# Side-chain changes in a minibinder against a Prevotellaceae thioredoxin

This site on thioredoxin, a small redox protein, posed a problem of mixed chemistry. Aromatic and aliphatic side chains, which favor burial, lay among threonines, amides and charges of both signs, which are costly to separate from water. A binder had to cover the former without stranding the latter. Every structure and outcome here was computed, and none came from a binding experiment.

Target sequence: MMNAKEINHKEFEKLVGAGSLKDFTFAGSKPAIVDFYAPWCSYCTALAPIFEELAGKYGQVADFYKADIEASPELESKFNIRTIPTLLFAQAGAEPVLMLGTMNRQQLEEKIKEIFKL

Starting binder, 64 residues: QDFEKLYRLVFAYIYLDPEYREALEEIIEEYLENEEDISEEIFINQLISFFDFVAHRLKRKLRQ

Co-folded model of the target and the binder:
Amino acid sequence: MMNAKEINHKEFEKLVGAGSLKDFTFAGSKPAIVDFYAPWCSYCTALAPIFEELAGKYGQVADFYKADIEASPELESKFNIRTIPTLLFAQAGAEPVLMLGTMNRQQLEEKIKEIFKL
Amino acid sequence: QDFEKLYRLVFAYIYLDPEYREALEEIIEEYLENEEDISEEIFINQLISFFDFVAHRLKRKLRQ
């Protein structure tokens, strides 16, 4: 069973939100983290098991999504993605945060707790 | 096929596109400002991922 959910552009708008970083309408019921990746990206592949593990650990308090930007180029354009893996942190009442996803497990866990105030 | 030619195009693209320049600058600055939290290995992986991304976008352009 996969703890992180694969989403396309339409699912992203329904589950995470719509708009740009500066004018974003959050749609989730919990804080959401999205892993933007591509199948050819080797470090994205290395990140995947870490992301899945943390999705299992924090899934009660945050939603974990993965989005393939080759399959959903609208997301690449919308967020001006210029490198991958790239992580989006979104939650109610705050401007979403976009950051580099090339982290080890400890760094990613600390960012999740810091940004989502866990 | 020419590995050297691809790399020259990659660097030209980064130089000419302000958003690619900003992305590269961010990778470098985050490492230099956070050396205690970002290891050299992570920094190198960030650079490799960035250059791979640019190369993939250039290859897409060449197919069009």
């Amino acid at each position: 069973m996969m703890n992180a959910k694969e989403i396309n552009h339409k699912e992203f708008e329904k589950l995470v939100g719509a708009g740009s970083l500066k004018d974003f309408t959050f749609a989730g019921s919990k804080p959401a983290i999205v892993d933007f990746y591509a199948p050819w990206c080797s470090y994205c592949t290395a990140l995947a098991p870490i992301f899945e593990e943390l999705a299992g650990k924090y899934g009660q308090v945050a939603d974990f999504y993965k989005a393939d930007i080759e399959a959903s180029p609208e997301l690449e354009s919308k967020f001006n993605i210029r490198t991958i893996p790239t992580l989006l942190f979104a939650q109610a009442g705050a401007e979403p945060v976009l950051m580099l996803g090339t982290m080890n497990r400890q760094q990613l866990e600390e960012k999740i707790k810091e940004i989502f105030k866990l | 096929q020419d590995f050297e030619k691809l790399y020259r195009l990659v660097f030209a693209y980064i130089y000419l596109d302000p958003e690619y320049r900003e992305a590269l600058e961010e990778i470098i600055e985050e490492y230099l400002e956070n050396e205690e939290d970002i290891s050299e290995e992570i920094f190198i992986n960030q650079l490799i991922s960035f250059f791979d991304f640019v190369a993939h976008r250039l290859k897409r352009k060449l197919r069009q």

The binder initially met the target mainly through helix 3, with support from helix 2. Each design was compared with the parent sequence, meaning the best one up to that point. Target residues are always labelled as such, and all others belong to the binder.

## D2S and E19S

Asp2 in helix 1 had no lasting target contact, while Glu19 in helix 2 lay against target Asn80 and formed a salt bridge with target Arg82. With serine at both positions, the design outperformed the starting binder in silico and became the parent sequence.

Ser19 rested against target Arg82 and hydrogen-bonded to it, while Ser2 stayed off the interface. Ile27 left target Leu100, and Gln46 lost its bond to the backbone of target Thr102. Location made Ser19 the likelier contributor, although neither change was tested alone.

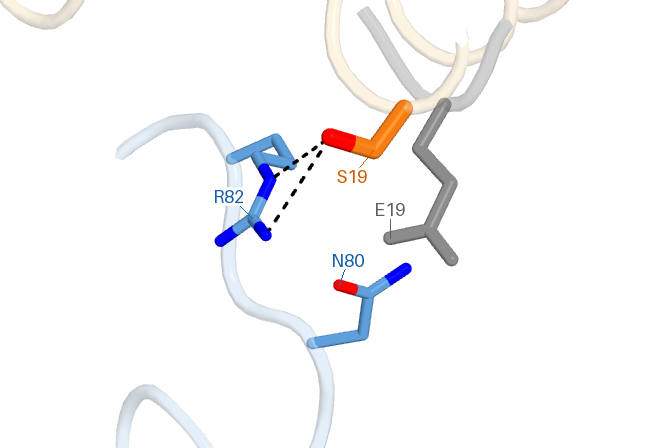
E19S near target Asn80 and Arg82, with the old side chain gray, the new one orange and target residues blue. The close-ups each come from a single predicted structure, whose polar contacts are dashed; a bond that most other predictions lack is treated as absent in the text.

## N45A

Asn45 in helix 3 touched target Tyr43 and hydrogen-bonded to it. Shortening it to alanine gave a predicted gain, and the change was kept. Ala45 still met the tyrosine, and Asp52 now reached target Trp40. A methyl group may have suited the ring better than an amide, whose hydrogen bond must repay the cost of shedding water.

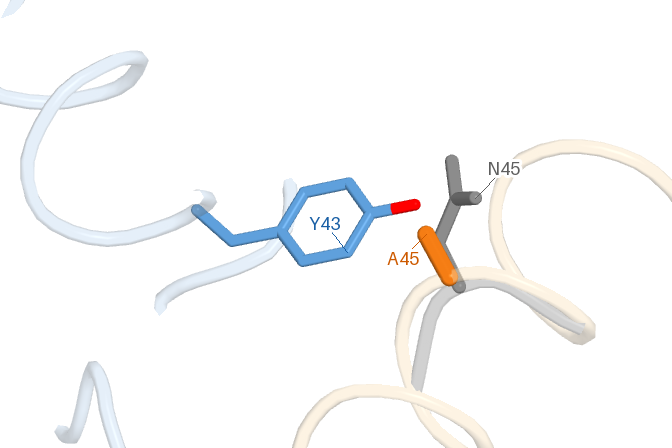
N45A beside target Tyr43.

## A23M and I42Q

Ala23 in helix 2 only grazed target Arg82, and Ile42 in helix 3 brushed target Thr102, Asn104 and Gln107. Replacing them with methionine and glutamine was expected to enhance affinity, and both were carried forward.

Met23 lay against target Arg82 and Thr83, while Gln42 hydrogen-bonded to target Gln107. Longer reach at one position and a polar match at the other were both plausible benefits, but their shares could not be separated.

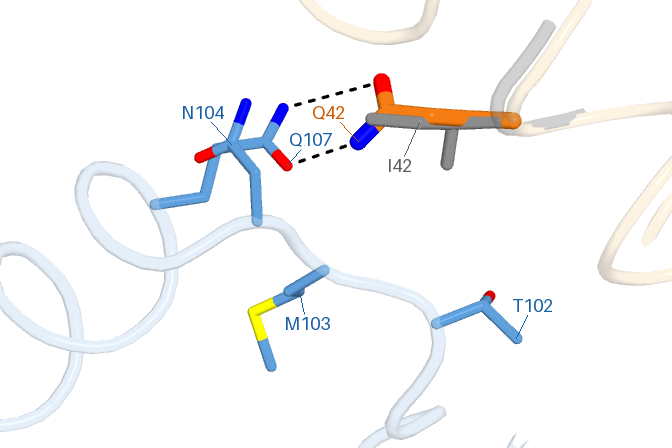
I42Q among target Thr102, Met103, Asn104 and Gln107.

## H56Y

His56 in helix 3, which leaned on target Trp40, became tyrosine. The predicted loss was large, and histidine stayed. Tyr56 kept the tryptophan contact and added one with target Glu70. The larger ring may have crowded this spot or screened the carboxylate from water, though the contacts alone did not explain so steep a drop.

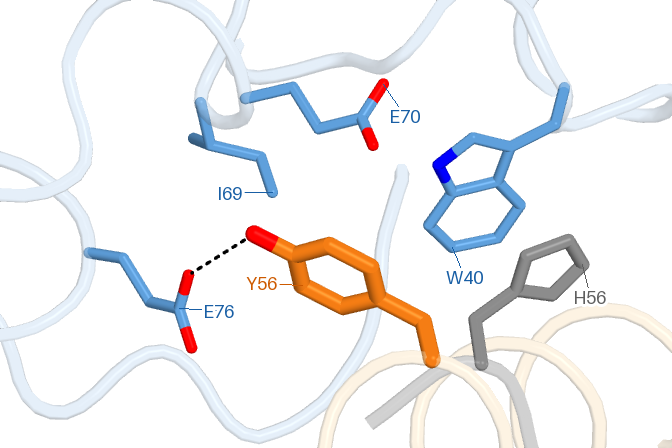
H56Y with target Trp40, Ile69, Glu70 and Glu76.

## S49A

Ser49, midway along helix 3, made only glancing contact with target Tyr43, Thr83, Ile84 and Thr102. The alanine design outperformed the parent sequence in silico and replaced it. Ala49 settled against target Tyr43, although the backbone of Phe50 lost its hydrogen bond to target Thr83. Removing a poorly satisfied hydroxyl probably helped, as might alanine's stronger preference for helices.

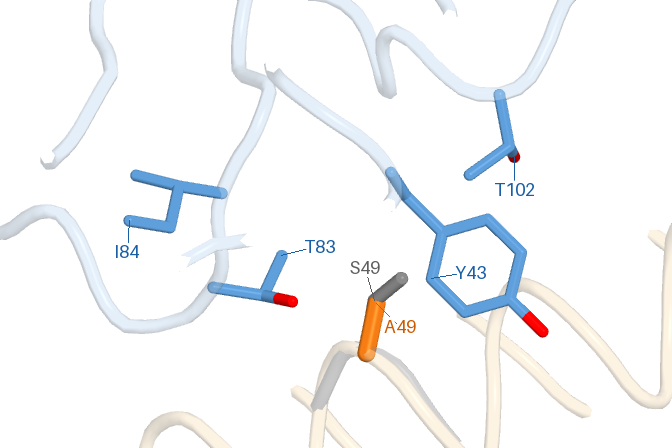
S49A amid target Tyr43, Thr83, Ile84 and Thr102.

## I48V and F53R

In helix 3, Ile48 touched target Tyr43, and Phe53 nestled among target Trp40, Ile69, Ile81, Arg82, Thr83 and Ile84. Substituting valine and arginine was expected to reduce affinity greatly, and neither was kept.

The binder adopted a different pose. Val48 still met the tyrosine, but Arg53 retained only target Trp40 from the old pocket and formed a salt bridge with target Glu76. The likeliest cause was that a charged group could not replace a ring in largely nonpolar surroundings.

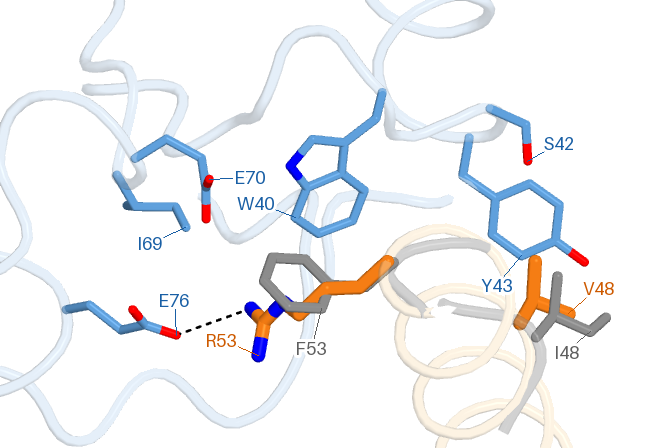
F53R and I48V, with the old binder overlaid on the new pose, near target Trp40, Ser42, Tyr43, Ile69, Glu70 and Glu76.

## I48L and F53T

Ile48, beside target Tyr43, next became leucine, and the pocket residue Phe53 became threonine. This design underperformed in silico by a wide margin and was set aside.

Leu48 kept the tyrosine contact. Thr53 touched target Trp40 and Thr83 and bonded to the backbone of target Ile84, but fell short of target Ile69 and Ile81. Gln42 and Phe50 gained hydrogen bonds, while Gln46 lost its hold on target Thr83 and Thr102. New polar bonds apparently could not offset an underfilled pocket, although Leu48 may also have contributed.

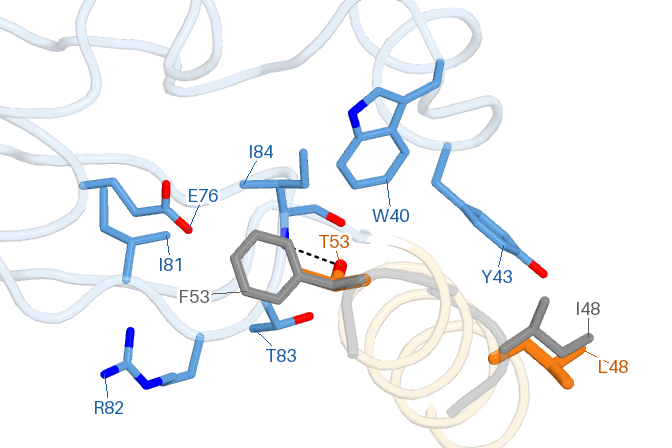
F53T and I48L with target Trp40, Tyr43, Glu76 and Ile81 through Ile84.

## Y20D and Q42H

Tyr20 in helix 2, lying against target Arg82, became aspartate, and Gln42, bonded to target Gln107, became histidine. A large predicted loss left the parent sequence in place.

Asp20 and Asp17 both formed salt bridges with target Arg82, but Ser19 lost its hydrogen bond there and Arg57 brought a like charge close. His42 merely skimmed target Tyr43, while Gln46 and Ile48 parted from target Leu100 and Tyr43, respectively. The added ion pairs seemed a poor trade for the packing and hydrogen bonds surrendered.

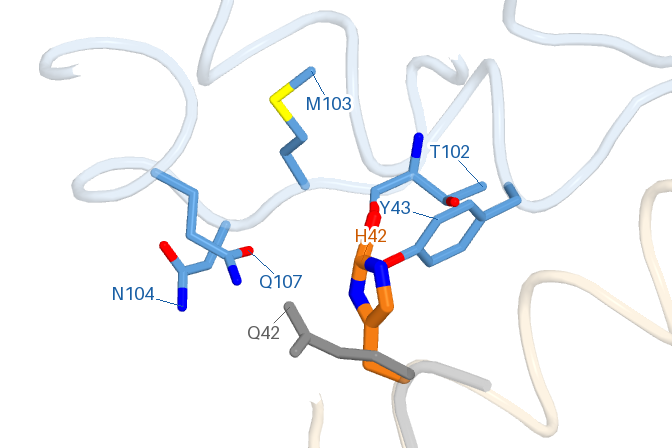
Q42H near target Tyr43, Thr102, Met103, Asn104 and Gln107.

## P18E

Pro18, at the start of helix 2, had no persistent partner on the target. Glutamate there left predicted affinity about the same and was not adopted. Glu18 found no partner either, consistent with a position outside the interface.

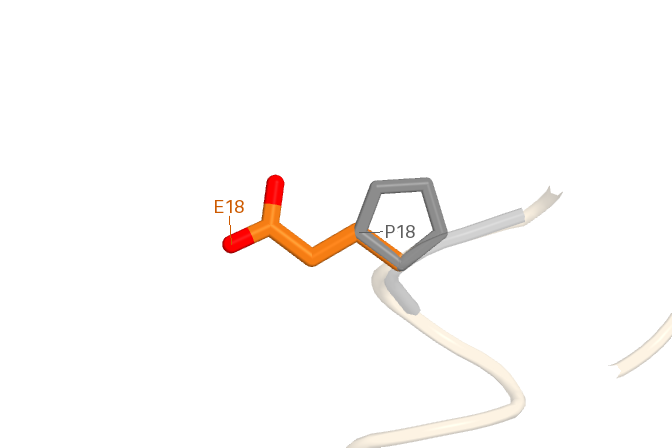
P18E, with no target residue near enough to draw.

## A49L and R60H

Ala49 sat against target Tyr43, and Arg60, late in helix 3, formed a salt bridge with target Glu76. With leucine and histidine in their places, the design underperformed in silico and was dropped.

Leu49 reached target Tyr43 and Pro85, but Ile48 lost the tyrosine, and His60 made no lasting contact. Leucine may have been too bulky for this close approach, although the design did not isolate it from the lost salt bridge.

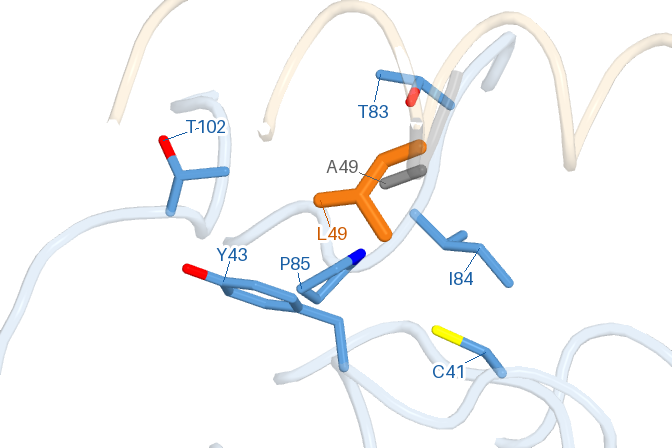
A49L among target Cys41, Tyr43, Thr83, Ile84, Pro85 and Thr102.

## E30D and R60E

Glu30 in helix 2, just within reach of target Leu100, became aspartate, and Arg60, paired with target Glu76, became glutamate. Predicted affinity was essentially unchanged, so the parent sequence stayed.

Asp30 had no stable contact, and Glu60 sat near the like charge of target Glu70. Gln42 and Phe50 gained hydrogen bonds, while Gln46 lost its bond to target Thr83. Tolerance of a charge reversal suggested that the Arg60 salt bridge mattered little, unless the other shifts compensated.

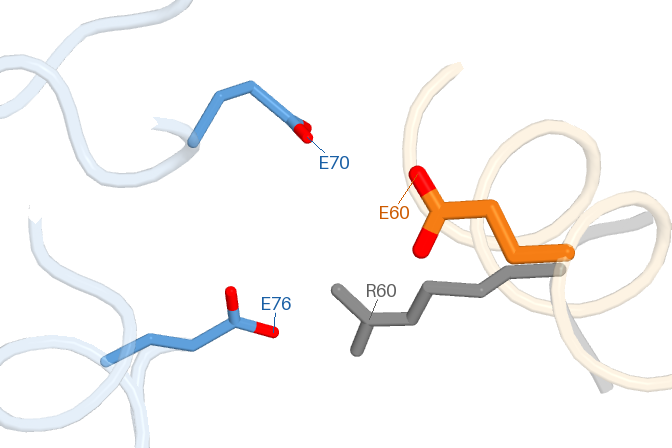
R60E beside target Glu70 and Glu76.

## M23Q and F50Q

Met23 covered target Arg82 and Thr83, and Phe50 in helix 3 touched the same threonine. Changing both to glutamine was expected to reduce affinity, and neither was retained.

The glutamines preserved those contacts, and the backbone of Gln50 bonded to target Thr83 as Gln46 lost its bond there. The contacts offered no clear explanation, but flexible amides may have covered this patch less favorably than a thioether and a ring.

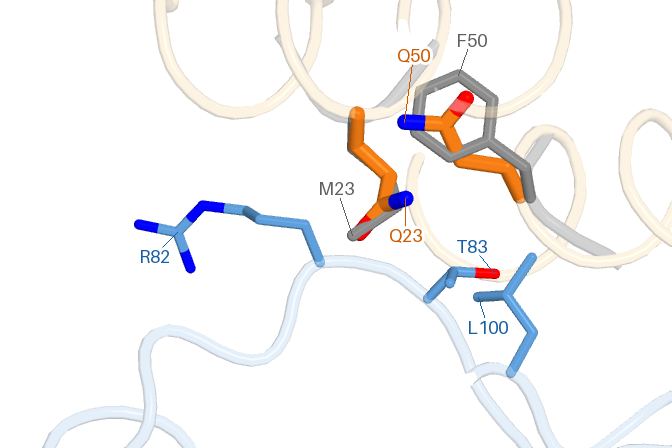
M23Q and F50Q with target Arg82, Thr83 and Leu100.

## S19A and R60K

Ser19, hydrogen-bonded to target Arg82, became alanine, while Arg60, paired with target Glu76, became lysine. The result was a predicted loss, and both changes were discarded. Ala19 still touched the arginine but lacked the hydrogen bond, and Lys60 paired with target Glu70 instead. Since position 60 had seemed to tolerate even glutamate, the missing hydroxyl was the stronger suspect.

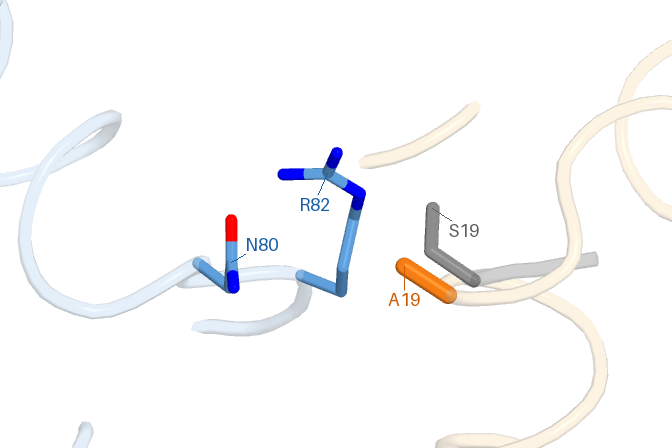
S19A near target Asn80 and Arg82.

## Q46T

Gln46 in helix 3 hydrogen-bonded to target Thr83 and Thr102 and lay against target Leu100 and Thr102. Threonine produced neither a clear predicted gain nor a loss, and glutamine remained. Thr46 kept only the bond to target Thr102, whose backbone also gained a bond from Gln42. This polar network appeared able to rearrange at little cost.

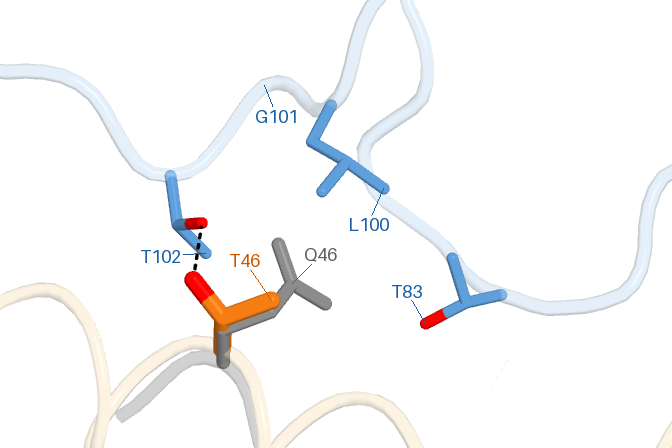
Q46T with target Thr83, Leu100, Gly101 and Thr102.

## E30N and F50H

Glu30, at the fringe of target Leu100, became asparagine, and Phe50, against target Thr83, became histidine. The design outperformed the parent sequence in silico, and both changes were carried forward.

His50 kept the threonine contact and hydrogen-bonded to the backbone of target Arg82, while Asn30 had no regular partner. Asp17 gained a salt bridge with target Arg82 and Gln42 a bond to the backbone of target Thr102, although Gln46 lost its bond to target Thr83. Histidine plausibly combined ring packing with polar bonding, but removing the charge at position 30 may also have counted.

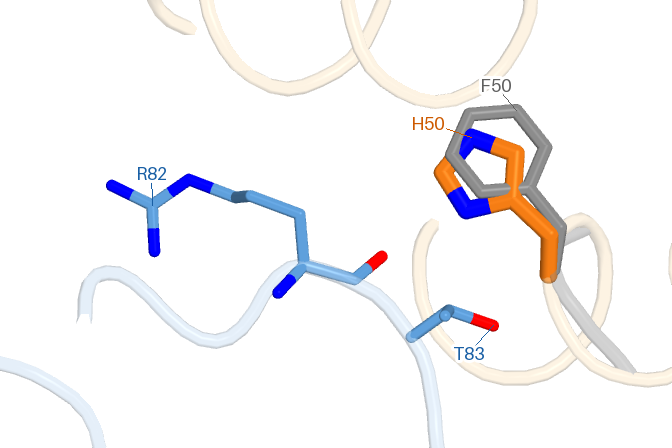
F50H beside target Arg82 and Thr83.

## L16T

Leu16, in the loop before helix 2, made no sustained target contact. Threonine there was expected to reduce affinity and was not kept. Thr16 also stayed clear of the target, yet His50 shifted its packing from target Thr83 to Arg82, Met23 reached target Leu100, and Gln46 no longer rested on target Thr102. Any effect was presumably indirect, perhaps through the binder's own fold.

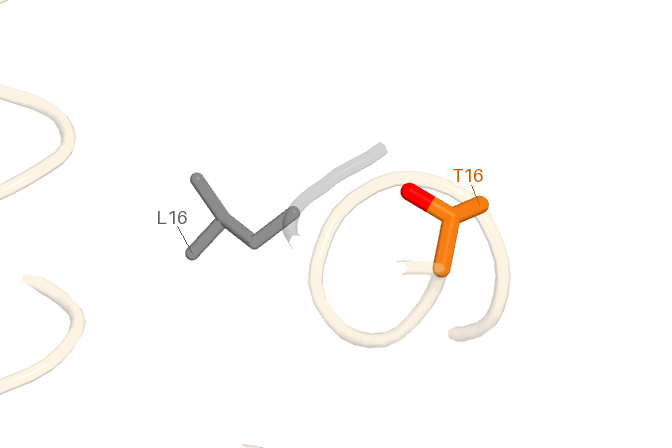
L16T, with the old binder overlaid on the new pose and no target residue close enough to show.

## D37E and I48K

Asp37, in the loop before helix 3, lightly touched target Gln107, and Ile48 lay against target Tyr43. Glutamate and lysine at these positions brought a predicted loss, leaving the parent sequence unchanged.

The backbone of Glu37 bonded to target Gln107, and Lys48 still met the tyrosine. However, Asp17 lost its salt bridge with target Arg82, and Phe53 and Arg57 lost packing against target Ile69 and Glu76, respectively. Either change could have caused this scattered loosening.

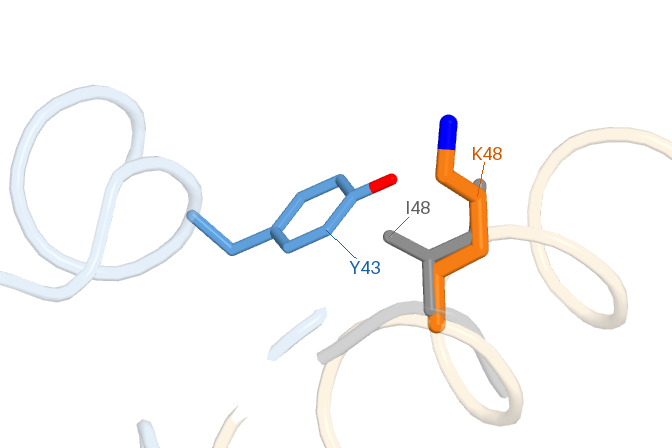
I48K beside target Tyr43.

## R8K and I48K

Lysine replaced both Arg8, which sat in helix 1 without a regular target partner, and Ile48, the neighbor of target Tyr43. The design underperformed in silico and was not pursued. Lys8 remained off the interface and Lys48 kept the tyrosine contact, but the Asp17 salt bridge disappeared again. Suspicion fell on the shared change, I48K.

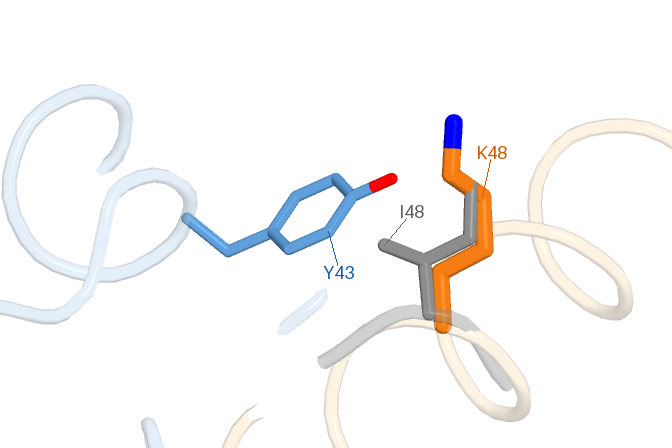
I48K and the neighboring target Tyr43.

## I48K

Ile48, against target Tyr43, was changed to lysine alone. This was expected to reduce affinity, and isoleucine stayed.

Lys48 touched the ring, but Asp17 lost its salt bridge, and Gln46 and Phe53 lost packing against target Thr102 and Ile69, respectively. I48K was thus sufficient for a predicted loss and probably explained both paired designs. A branched hydrocarbon may have seated the helix better than a flexible, charged chain.

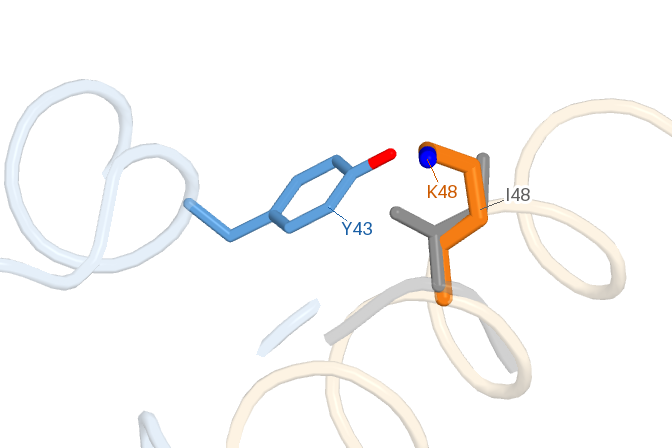
I48K shown with target Tyr43.

## What the predictions favored at this site

The best design overall arose from E30N and F50H and also carried D2S, E19S, A23M, I42Q, N45A and S49A. It far outperformed the starting binder in silico, and its interface was predicted with confidence.

Final sequence: QSFEKLYRLVFAYIYLDPSYREMLEEIIENYLENEEDISEEQFIAQLIAHFDFVAHRLKRKLRQ

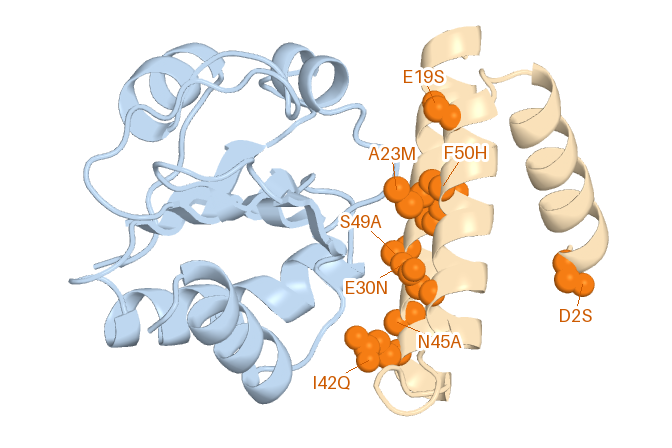
The final complex, with the target pale blue, the binder pale orange and side chains that differ from the start as orange spheres.

The predictions favored a closely fitted, largely nonpolar center on helix 3. Phe53 filled the pocket lined by target Trp40, Ile69, Ile81 and Ile84, with His56 against the tryptophan. Target Tyr43 was best served by small alanines at positions 45 and 49 and a hydrophobic isoleucine at 48.

Around target Arg82 and Thr83, the favored set was a hydroxyl at 19, an aromatic ring at 20, methionine at 23 and histidine at 50. Glutamine at 42 supplied hydrogen bonds to target Thr102 and Gln107. These preferences came from paired changes and were therefore less certain. Asp17 and Arg57 provided salt bridges but were never varied, while positions 18, 30, 46 and 60 showed some tolerance.

The models argued against arginine or threonine at 53, tyrosine at 56, lysine at 48, threonine at loop position 16 and, more tentatively, bulk at 49. An added salt bridge or hydrogen bond did not rescue predicted affinity when the central pocket lost its aromatic ring.